Nanobody edits against a putative bacterial regulatory protein

The target is putative regulatory protein A2X58_05315, or possibly one domain of it: MLNNIVNIGYGNMVMAAKVVAVLSPDSAPMRRLKDEAKERKMLIDATQGRKTRAIIITDSDHIILSAVQVETLMQRFSSREDE

The starting binder is a 122-residue nanobody: QVQLQESGGGLVQAGGSLRLSCAASGNISSFKFVGWYRQAPGKEREFVAGIITRRITLYADSVKGRFTISRDNAKNTVYLQMNSLKPEDTAVYYCAVARLFSAESLGTIDYWGQGTQVTVSS

This is the structural model for those sequences.
Amino acid sequence: MLNNIVNIGYGNMVMAAKVVAVLSPDSAPMRRLKDEAKERKMLIDATQGRKTRAIIITDSDHIILSAVQVETLMQRFSSREDE
Amino acid sequence: QVQLQESGGGLVQAGGSLRLSCAASGNISSFKFVGWYRQAPGKEREFVAGIITRRITLYADSVKGRFTISRDNAKNTVYLQMNSLKPEDTAVYYCAVARLFSAESLGTIDYWGQGTQVTVSS
Repeated sequence: MLNNIVNIGYGNMVMAAKVVAVLSPDSAPMRRLKDEAKERKMLIDATQGRKTRAIIITDSDHIILSAVQVETLMQRFSSREDE
Repeated sequence: QVQLQESGGGLVQAGGSLRLSCAASGNISSFKFVGWYRQAPGKEREFVAGIITRRITLYADSVKGRFTISRDNAKNTVYLQMNSLKPEDTAVYYCAVARLFSAESLGTIDYWGQGTQVTVSS
């Protein structure tokens, strides 16, 4: 069972049930995905200007940039599934 | 539970085409990620293509422009159309579903299919 909300850095929260993927920002497909989201006004920058360490994709096609590492975010999204 | 069964593999000459199908038993509506991976002998299983959302589909760079993933929700089936096949596409192809997809490891995949062999001869 997923958490209702999850902290993705700097007090920003996301509804866990709306998240589909958590990905590393380091690949060419991810760069293209970010550029396309920005053009469509679907990019949300939650990094506070820090290095992007994760890309979060929601079921509404929003792309959220987070400075929290992928492994940490996955732990936060997964920790409630076993409760 | 969910069971996934791939079909459509086989032997094909370079430049040819194959269409893979993945039939799912059970309800996969809660699995937002559906996708294809492949594994060549002696290599790690690698991502090929995936549907993340209705608007977002991802492809590995090595197959972009040649492969197309699609799904038919009424038939509970996922497809991979593979065109312009090359010998380096030779692998066992696996269909996969996940509630939450992460590119960091294969461990986030909830269910795997049994695999179907694709062999591309020169």

The site on the target centers on a hydrophobic strand, Val20 to Leu23. Around it lie helical residues such as Met30, Leu33, Met74 and Phe77, and a patch containing Ile57, Asp59 and Asp61. The nanobody's CDR3 runs along the strand, while CDR1 and CDR2 reach toward the aspartates. Numbering is sequential along each chain and follows no antibody scheme. All structures and changes in binding described here are computed, and none has been measured.

The first candidate is F101W. The binder's Phe101, in CDR3, makes backbone hydrogen bonds with target Val20 and Val22 and lays its ring against Ala21 and Leu23. The calculation strongly favors the edit, which becomes the best design so far. Tryptophan keeps the same partners, so its broader ring probably covers this hydrophobic surface more fully.

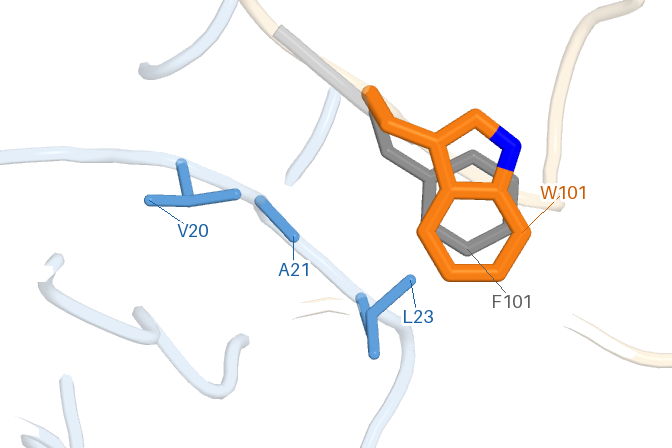
F101W beside target Val20, Ala21 and Leu23, with the old side chain gray, the new one orange and the target blue. Here and below, any dashes link polar atoms that lie close in one sampled model; some don't hold up in repeat predictions, and the text doesn't count them.

S102N/A103M changes the next two CDR3 residues. Ser102 hydrogen-bonds to the backbone of target Val22 and touches Met74, while Ala103 only grazes Leu23. Predicted affinity is essentially unchanged, and the pair is not kept. Asparagine reproduces serine's contacts, and methionine adds only a glancing approach to target Met30.

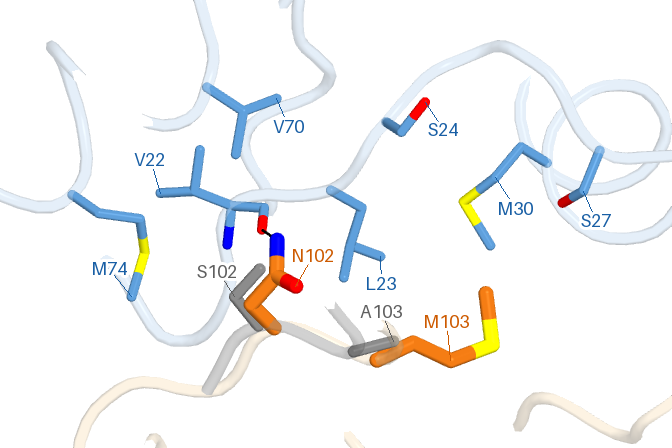
S102N/A103M with target Val22, Leu23, Ser24, Ser27, Met30, Val70 and Met74.

Y59W/R99Y alters two peripheral residues: Tyr59 in CDR2 brushes target Pro29, and Arg99 in CDR3 brushes Val19 and Val20. This is expected to hurt. Trp59 settles against target Arg32 and Tyr99 stays marginal, so the contacts offer no clear explanation.

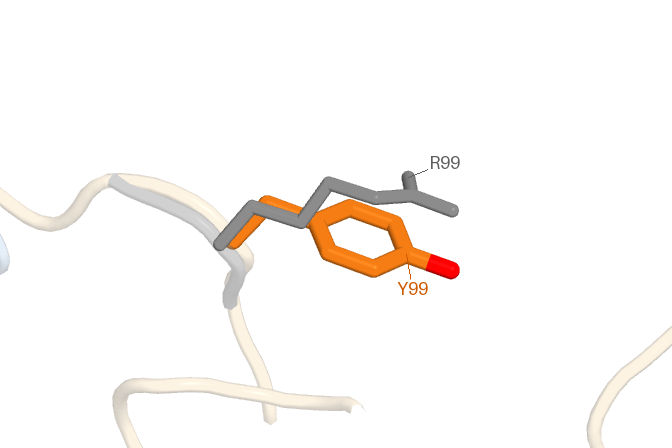
R99Y, with no target residue close enough to draw.

Next comes I56L/L100V/E104D/T108S. Ile56 in CDR2 touches target Leu33 and Asp61. In CDR3, Leu100 nestles among target Val19, Val20, Ala21, Met74 and Phe77, Glu104 bonds to the Ser24 backbone, and Thr108 meets Met74. Predicted affinity is lower. Leu56 trades target Asp61 for Ile57, Val100 retains only Met74, and Asp104 and Ser108 hardly reach their partners. Shorter CDR3 side chains probably leave gaps, though no single edit can be blamed.

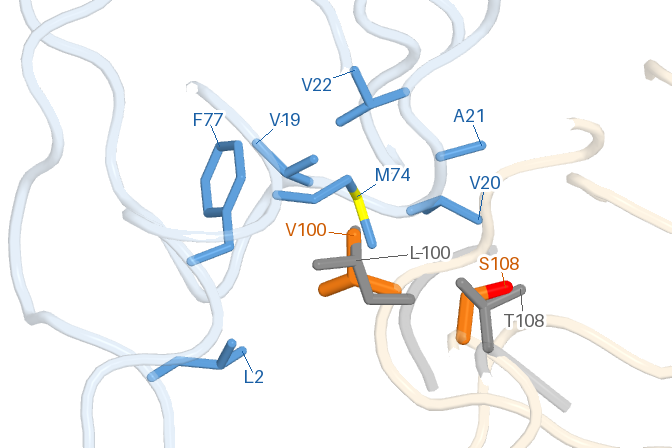
L100V/T108S with target Leu2, Val19 to Val22, Met74 and Phe77.

S102N now appears alone, replacing the serine that bonds to target Val22 and touches Met74. The calculation disfavors it. Asparagine keeps Met74 but loses the hydrogen bond, and the binder's Leu100 leaves target Val20. Since the bond survived alongside A103M, asparagine's fit may depend on its neighbors.

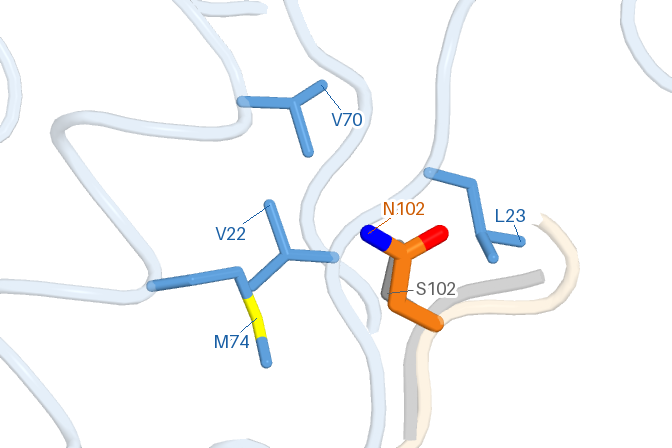
S102N with target Val22, Leu23, Val70 and Met74.

K32S/L100G edits two loops. Lys32 in CDR1 touches target Val20 and forms a salt bridge with Asp59, and Leu100 fills the hollow between the target strand and Phe77. Predicted affinity falls sharply, and the binder cannot be placed reliably. Emptying that hollow and loosening CDR3 with glycine is a plausible cause, but the edits are not separated.

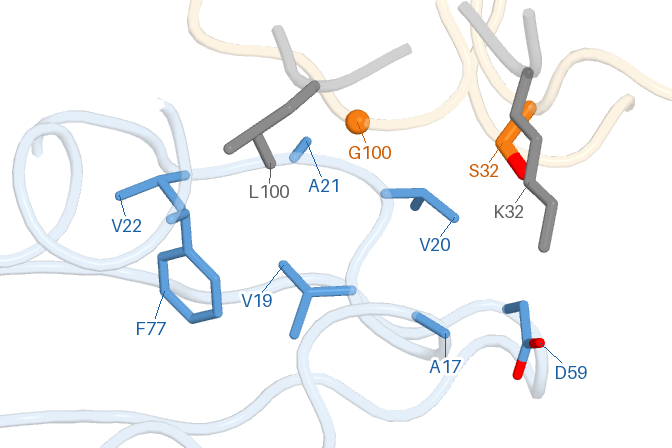
K32S/L100G with target Ala17, Val19 to Val22, Asp59 and Phe77.

S102W puts a large ring in place of the serine lying against target Val22 and Met74. It is strongly disfavored by the calculation, and no dependable model of the complex emerges. The space between strand and helix probably admits serine or asparagine but nothing as bulky as tryptophan.

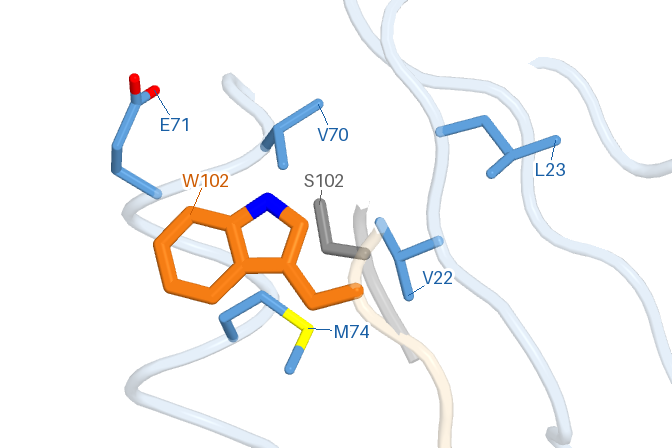
S102W with target Val22, Leu23, Val70, Glu71 and Met74.

I52Y replaces the CDR2 isoleucine that rests on target Val20 and Ile57. The edit is expected to hurt badly. Tyrosine keeps these partners and adds target Ala21, while the binder's Thr108 leaves Met74 and its Glu104 meets Val70. A rigid ring with a polar tip may fit poorly here and displace CDR3, despite touching more of the target.

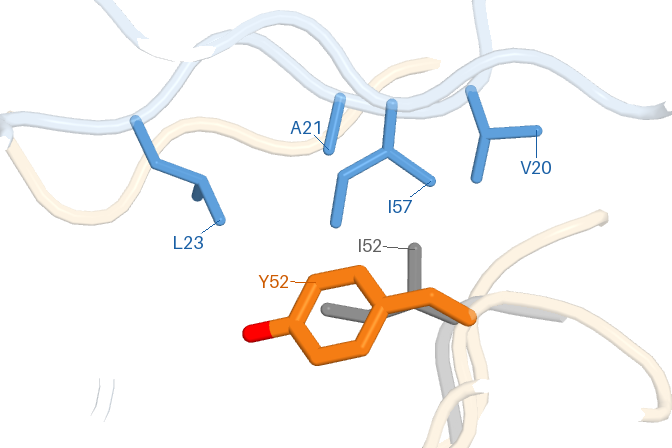
I52Y with target Val20, Ala21, Leu23 and Ile57.

F33Y/I52N/R54N/L100F spans all three CDRs. Phe33 and Arg54 lightly touch target Val20 and Asp61, respectively, while Ile52 and Leu100 sit on hydrophobic surfaces on either side of the target strand. Predicted affinity is much lower, with no trustworthy binding geometry. A polar residue at 52 and a stiff ring at 100 are both possible causes.

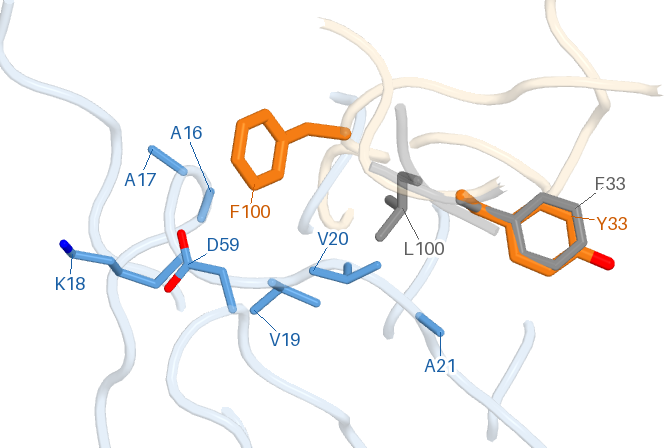
F33Y/L100F laid onto the earlier design's pose, with target Ala16 to Ala21 and Asp59.

I52N/Y59W changes the isoleucine on target Val20 and Ile57 along with the tyrosine near Pro29. The calculation heavily disfavors the pair and again finds no convincing arrangement. Y59W accompanied a smaller loss earlier, so suspicion falls on Asn52, whose amide would find few bonding partners among hydrophobic side chains.

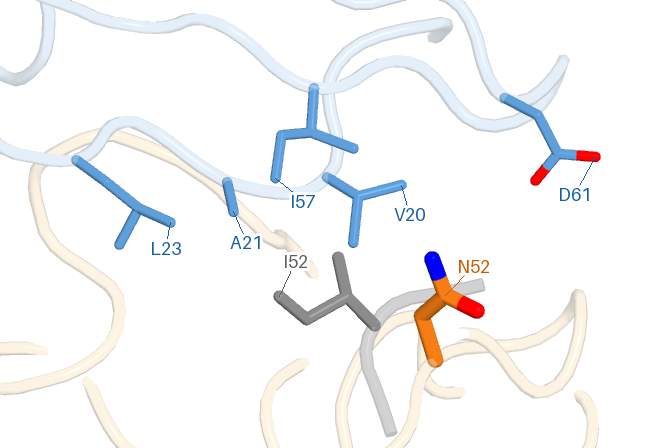
I52N laid onto the earlier design's pose, with target Val20, Ala21, Leu23, Ile57 and Asp61.

K32P removes the lysine that touches target Val20 and pairs with Asp59. Predicted affinity holds about level, and the edit is not adopted. Proline still meets Val20, the binder's Thr53 gains contact with Asp59, and Ile52 loses Val20. The salt bridge appears dispensable, which points toward Gly100 as the larger problem in K32S/L100G.

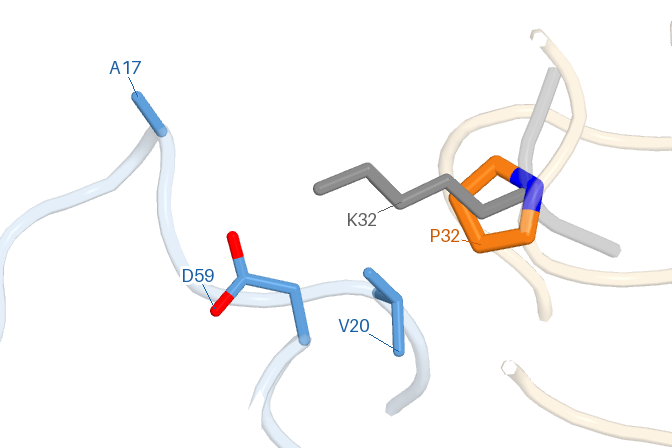
K32P with target Ala17, Val20 and Asp59.

In I28L/I52L/A103M/E104D, the outgoing Ile28 in CDR1 has no lasting target contact, Ile52 rests on target Val20 and Ile57, Ala103 grazes Leu23, and Glu104 bonds to the Ser24 backbone. The set is expected to help, and all of it enters the best design so far. The edited positions keep much the same contacts, except that Asp104 adds a hydrogen bond to Ser24 itself; elsewhere, Leu100 loses Val20. The new bond or leucine's shape at 52 may contribute, but neither is isolated, and Asp104 did not make this bond in its earlier setting.

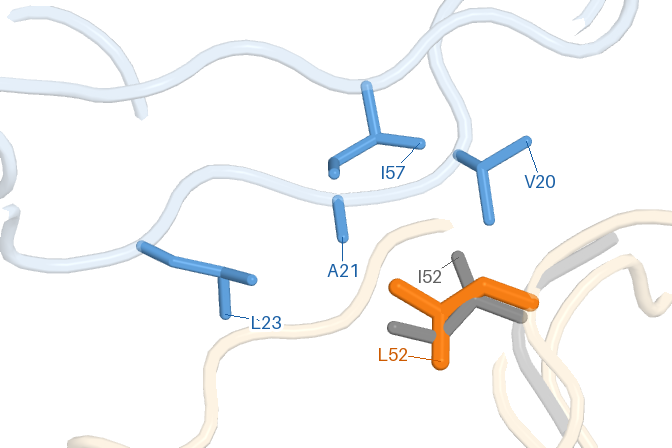
I52L with target Val20, Ala21, Leu23 and Ile57.

S30R/D104E changes Ser30, a CDR1 residue with no consistent target partner, and the aspartate bonded to target Ser24. The calculation is about indifferent, so the best design so far stands. Arg30 finds no partner either, and glutamate keeps the backbone bond while otherwise just leaning on Ser24. Either acid seems workable, which weakens the case for the extra bond.

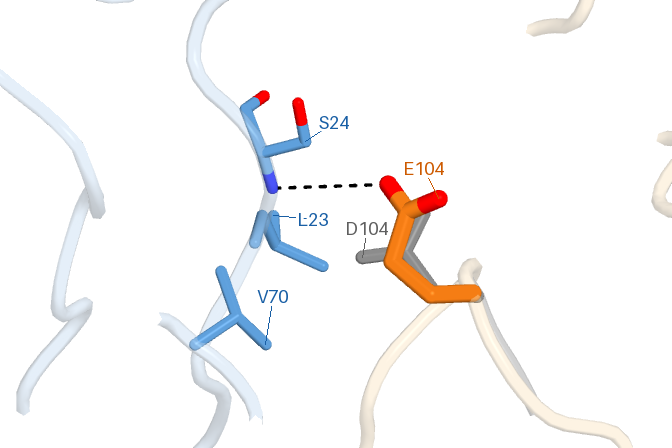
D104E with target Leu23, Ser24 and Val70.

L100W/M103L replaces the leucine among target Val19, Ala21, Met74 and Phe77, and the methionine skimming Leu23. Predicted affinity drops. Leu103 stays peripheral, but Trp100 exchanges target Val19 and Ala21 for Val22 and Ser78, and the binder's Trp101 loses Ala21. The large ring probably cannot sit where leucine did and disturbs its neighbor.

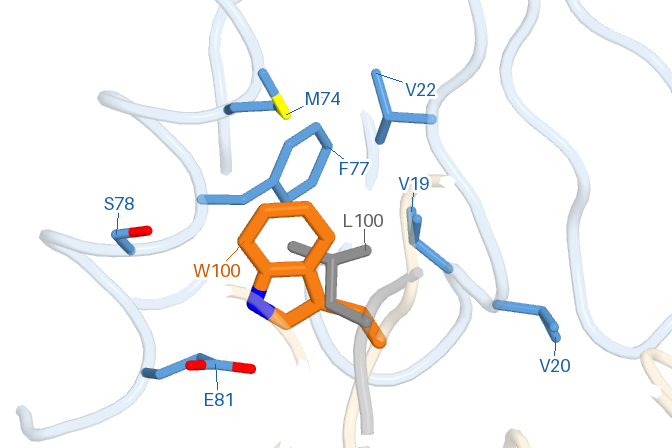
L100W with target Val19, Val20, Val22, Met74, Phe77, Ser78 and Glu81.

L100F/W101V changes that same leucine and the tryptophan covering target Ala21 and Leu23. This is expected to hurt a great deal. Phe100 shifts toward target Val20 and Val22. Val101 preserves the backbone hydrogen bonds but no longer reaches Leu23, which Met103 now touches, and Asp104 loses its bond to the Ser24 backbone. Backbone pairing alone seems insufficient, consistent with the value of a broad ring at 101, though Phe100 may share the blame.

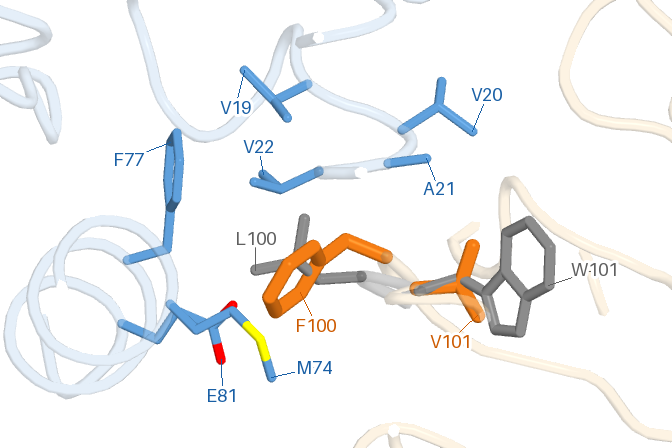
L100F/W101V with target Val19 to Val22, Met74, Phe77 and Glu81.

R55S/I56V/L58V/R99L falls mostly in CDR2. Arg55 forms a salt bridge with target Asp61 near the like-charged Arg40, Ile56 touches Leu33 and Asp61, Leu58 meets Met30, and Arg99 skirts Val19 and Val20. The calculation strongly disfavors the set. Ser55 offers a hydrogen bond in place of the salt bridge and Val56 is left with faint contacts, while positions 58 and 99 keep their partners. Lost charge and thinner packing probably both matter.

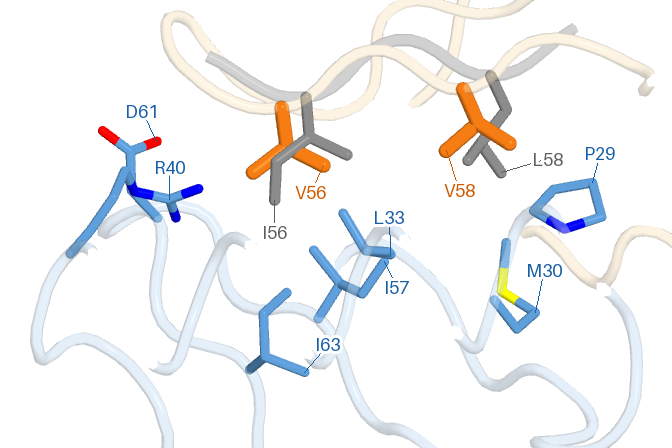
I56V/L58V with target Pro29, Met30, Leu33, Arg40, Ile57, Asp61 and Ile63.

L52I/R55S changes the leucine on target Val20 and Ile57 and the arginine paired with Asp61. Here predicted affinity is far lower. Ile52 trades Val20 for Ala21, Ser55 scarcely reaches Asp61, and the binder's Lys32 loses its bonds to Ala17 and Asp59. Isoleucine served at 52 in earlier designs, so serine at 55, shared with the previous candidate, is the likelier cause.

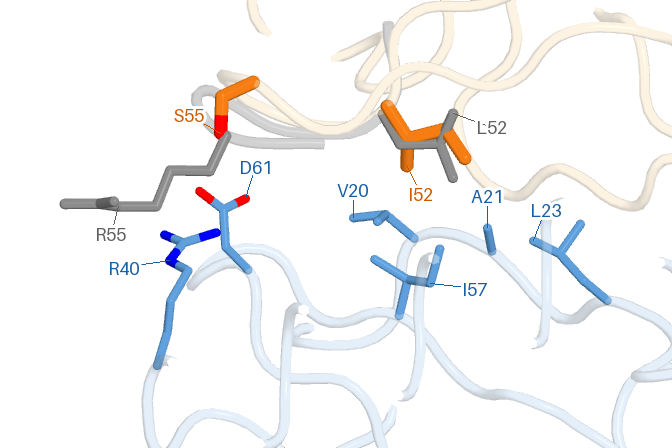
L52I/R55S with target Val20, Ala21, Leu23, Arg40, Ile57 and Asp61.

R55K/S102N replaces the arginine between target Asp61 and Arg40 and the serine against Val22 and Met74. The pair is favored by the calculation and is kept. Lys55 lies against Arg40 and Asp61, and both it and Arg54 make backbone hydrogen bonds to Asp61. Asn102 keeps the Val22 bond, as it did before with Met103 beside it. The binder's own Asp61 loses a salt bridge with target Arg32, and Asp104 loses its bond to the Ser24 backbone. Since S102N showed no benefit earlier, a better seating of CDR2 is the likelier source of the gain, but lysine is never tried alone.

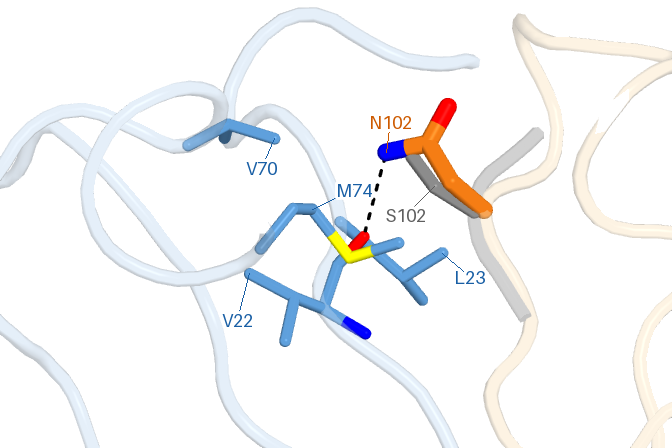
S102N with target Val22, Leu23, Val70 and Met74.

That candidate is the best overall. It carries I28L/I52L/R55K/F101W/S102N/A103M/E104D, its interface is modelled with confidence, and its predicted affinity is far higher than that of the starting design.

Its sequence is: QVQLQESGGGLVQAGGSLRLSCAASGNLSSFKFVGWYRQAPGKEREFVAGILTRKITLYADSVKGRFTISRDNAKNTVYLQMNSLKPEDTAVYYCAVARLWNMDSLGTIDYWGQGTQVTVSS

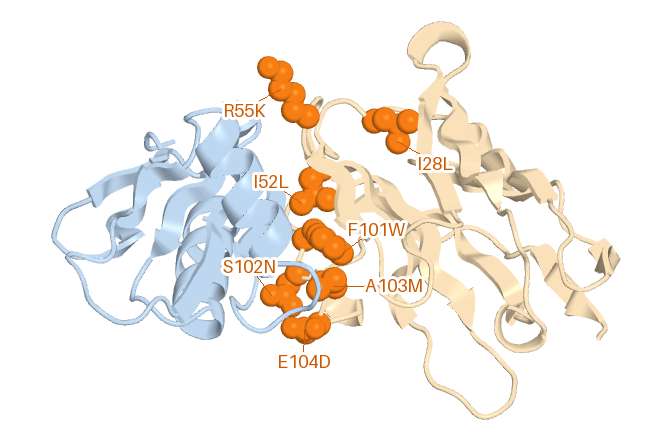
The final complex, target pale blue and binder pale orange, with side chains that differ from the start as orange spheres.

The predictions favor a binder whose CDR3 pairs its backbone with target Val20 and Val22 and covers the hydrophobic surface around them. Tryptophan at binder position 101, over target Ala21 and Leu23, is the clearest single gain. Position 100 does best with leucine against target Met74 and Phe77; every candidate with a smaller or aromatic residue there fares worse, always alongside other edits. Position 102 suits a compact polar side chain that bonds to the Val22 backbone, either serine or, apparently with Met103 next to it, asparagine.

In CDR2, the calculation prefers leucine or isoleucine at 52 against target Val20 and Ile57, and a long basic residue at 55 near target Asp61, with binder Thr53, Arg54 and Ile56 gathered around that aspartate. Binder positions 30, 32 and 104 look more forgiving. The predictions argue against tyrosine or asparagine at 52, serine at 55, tryptophan at 102, and shortening the hydrophobic side chains at 56, 100 and 101.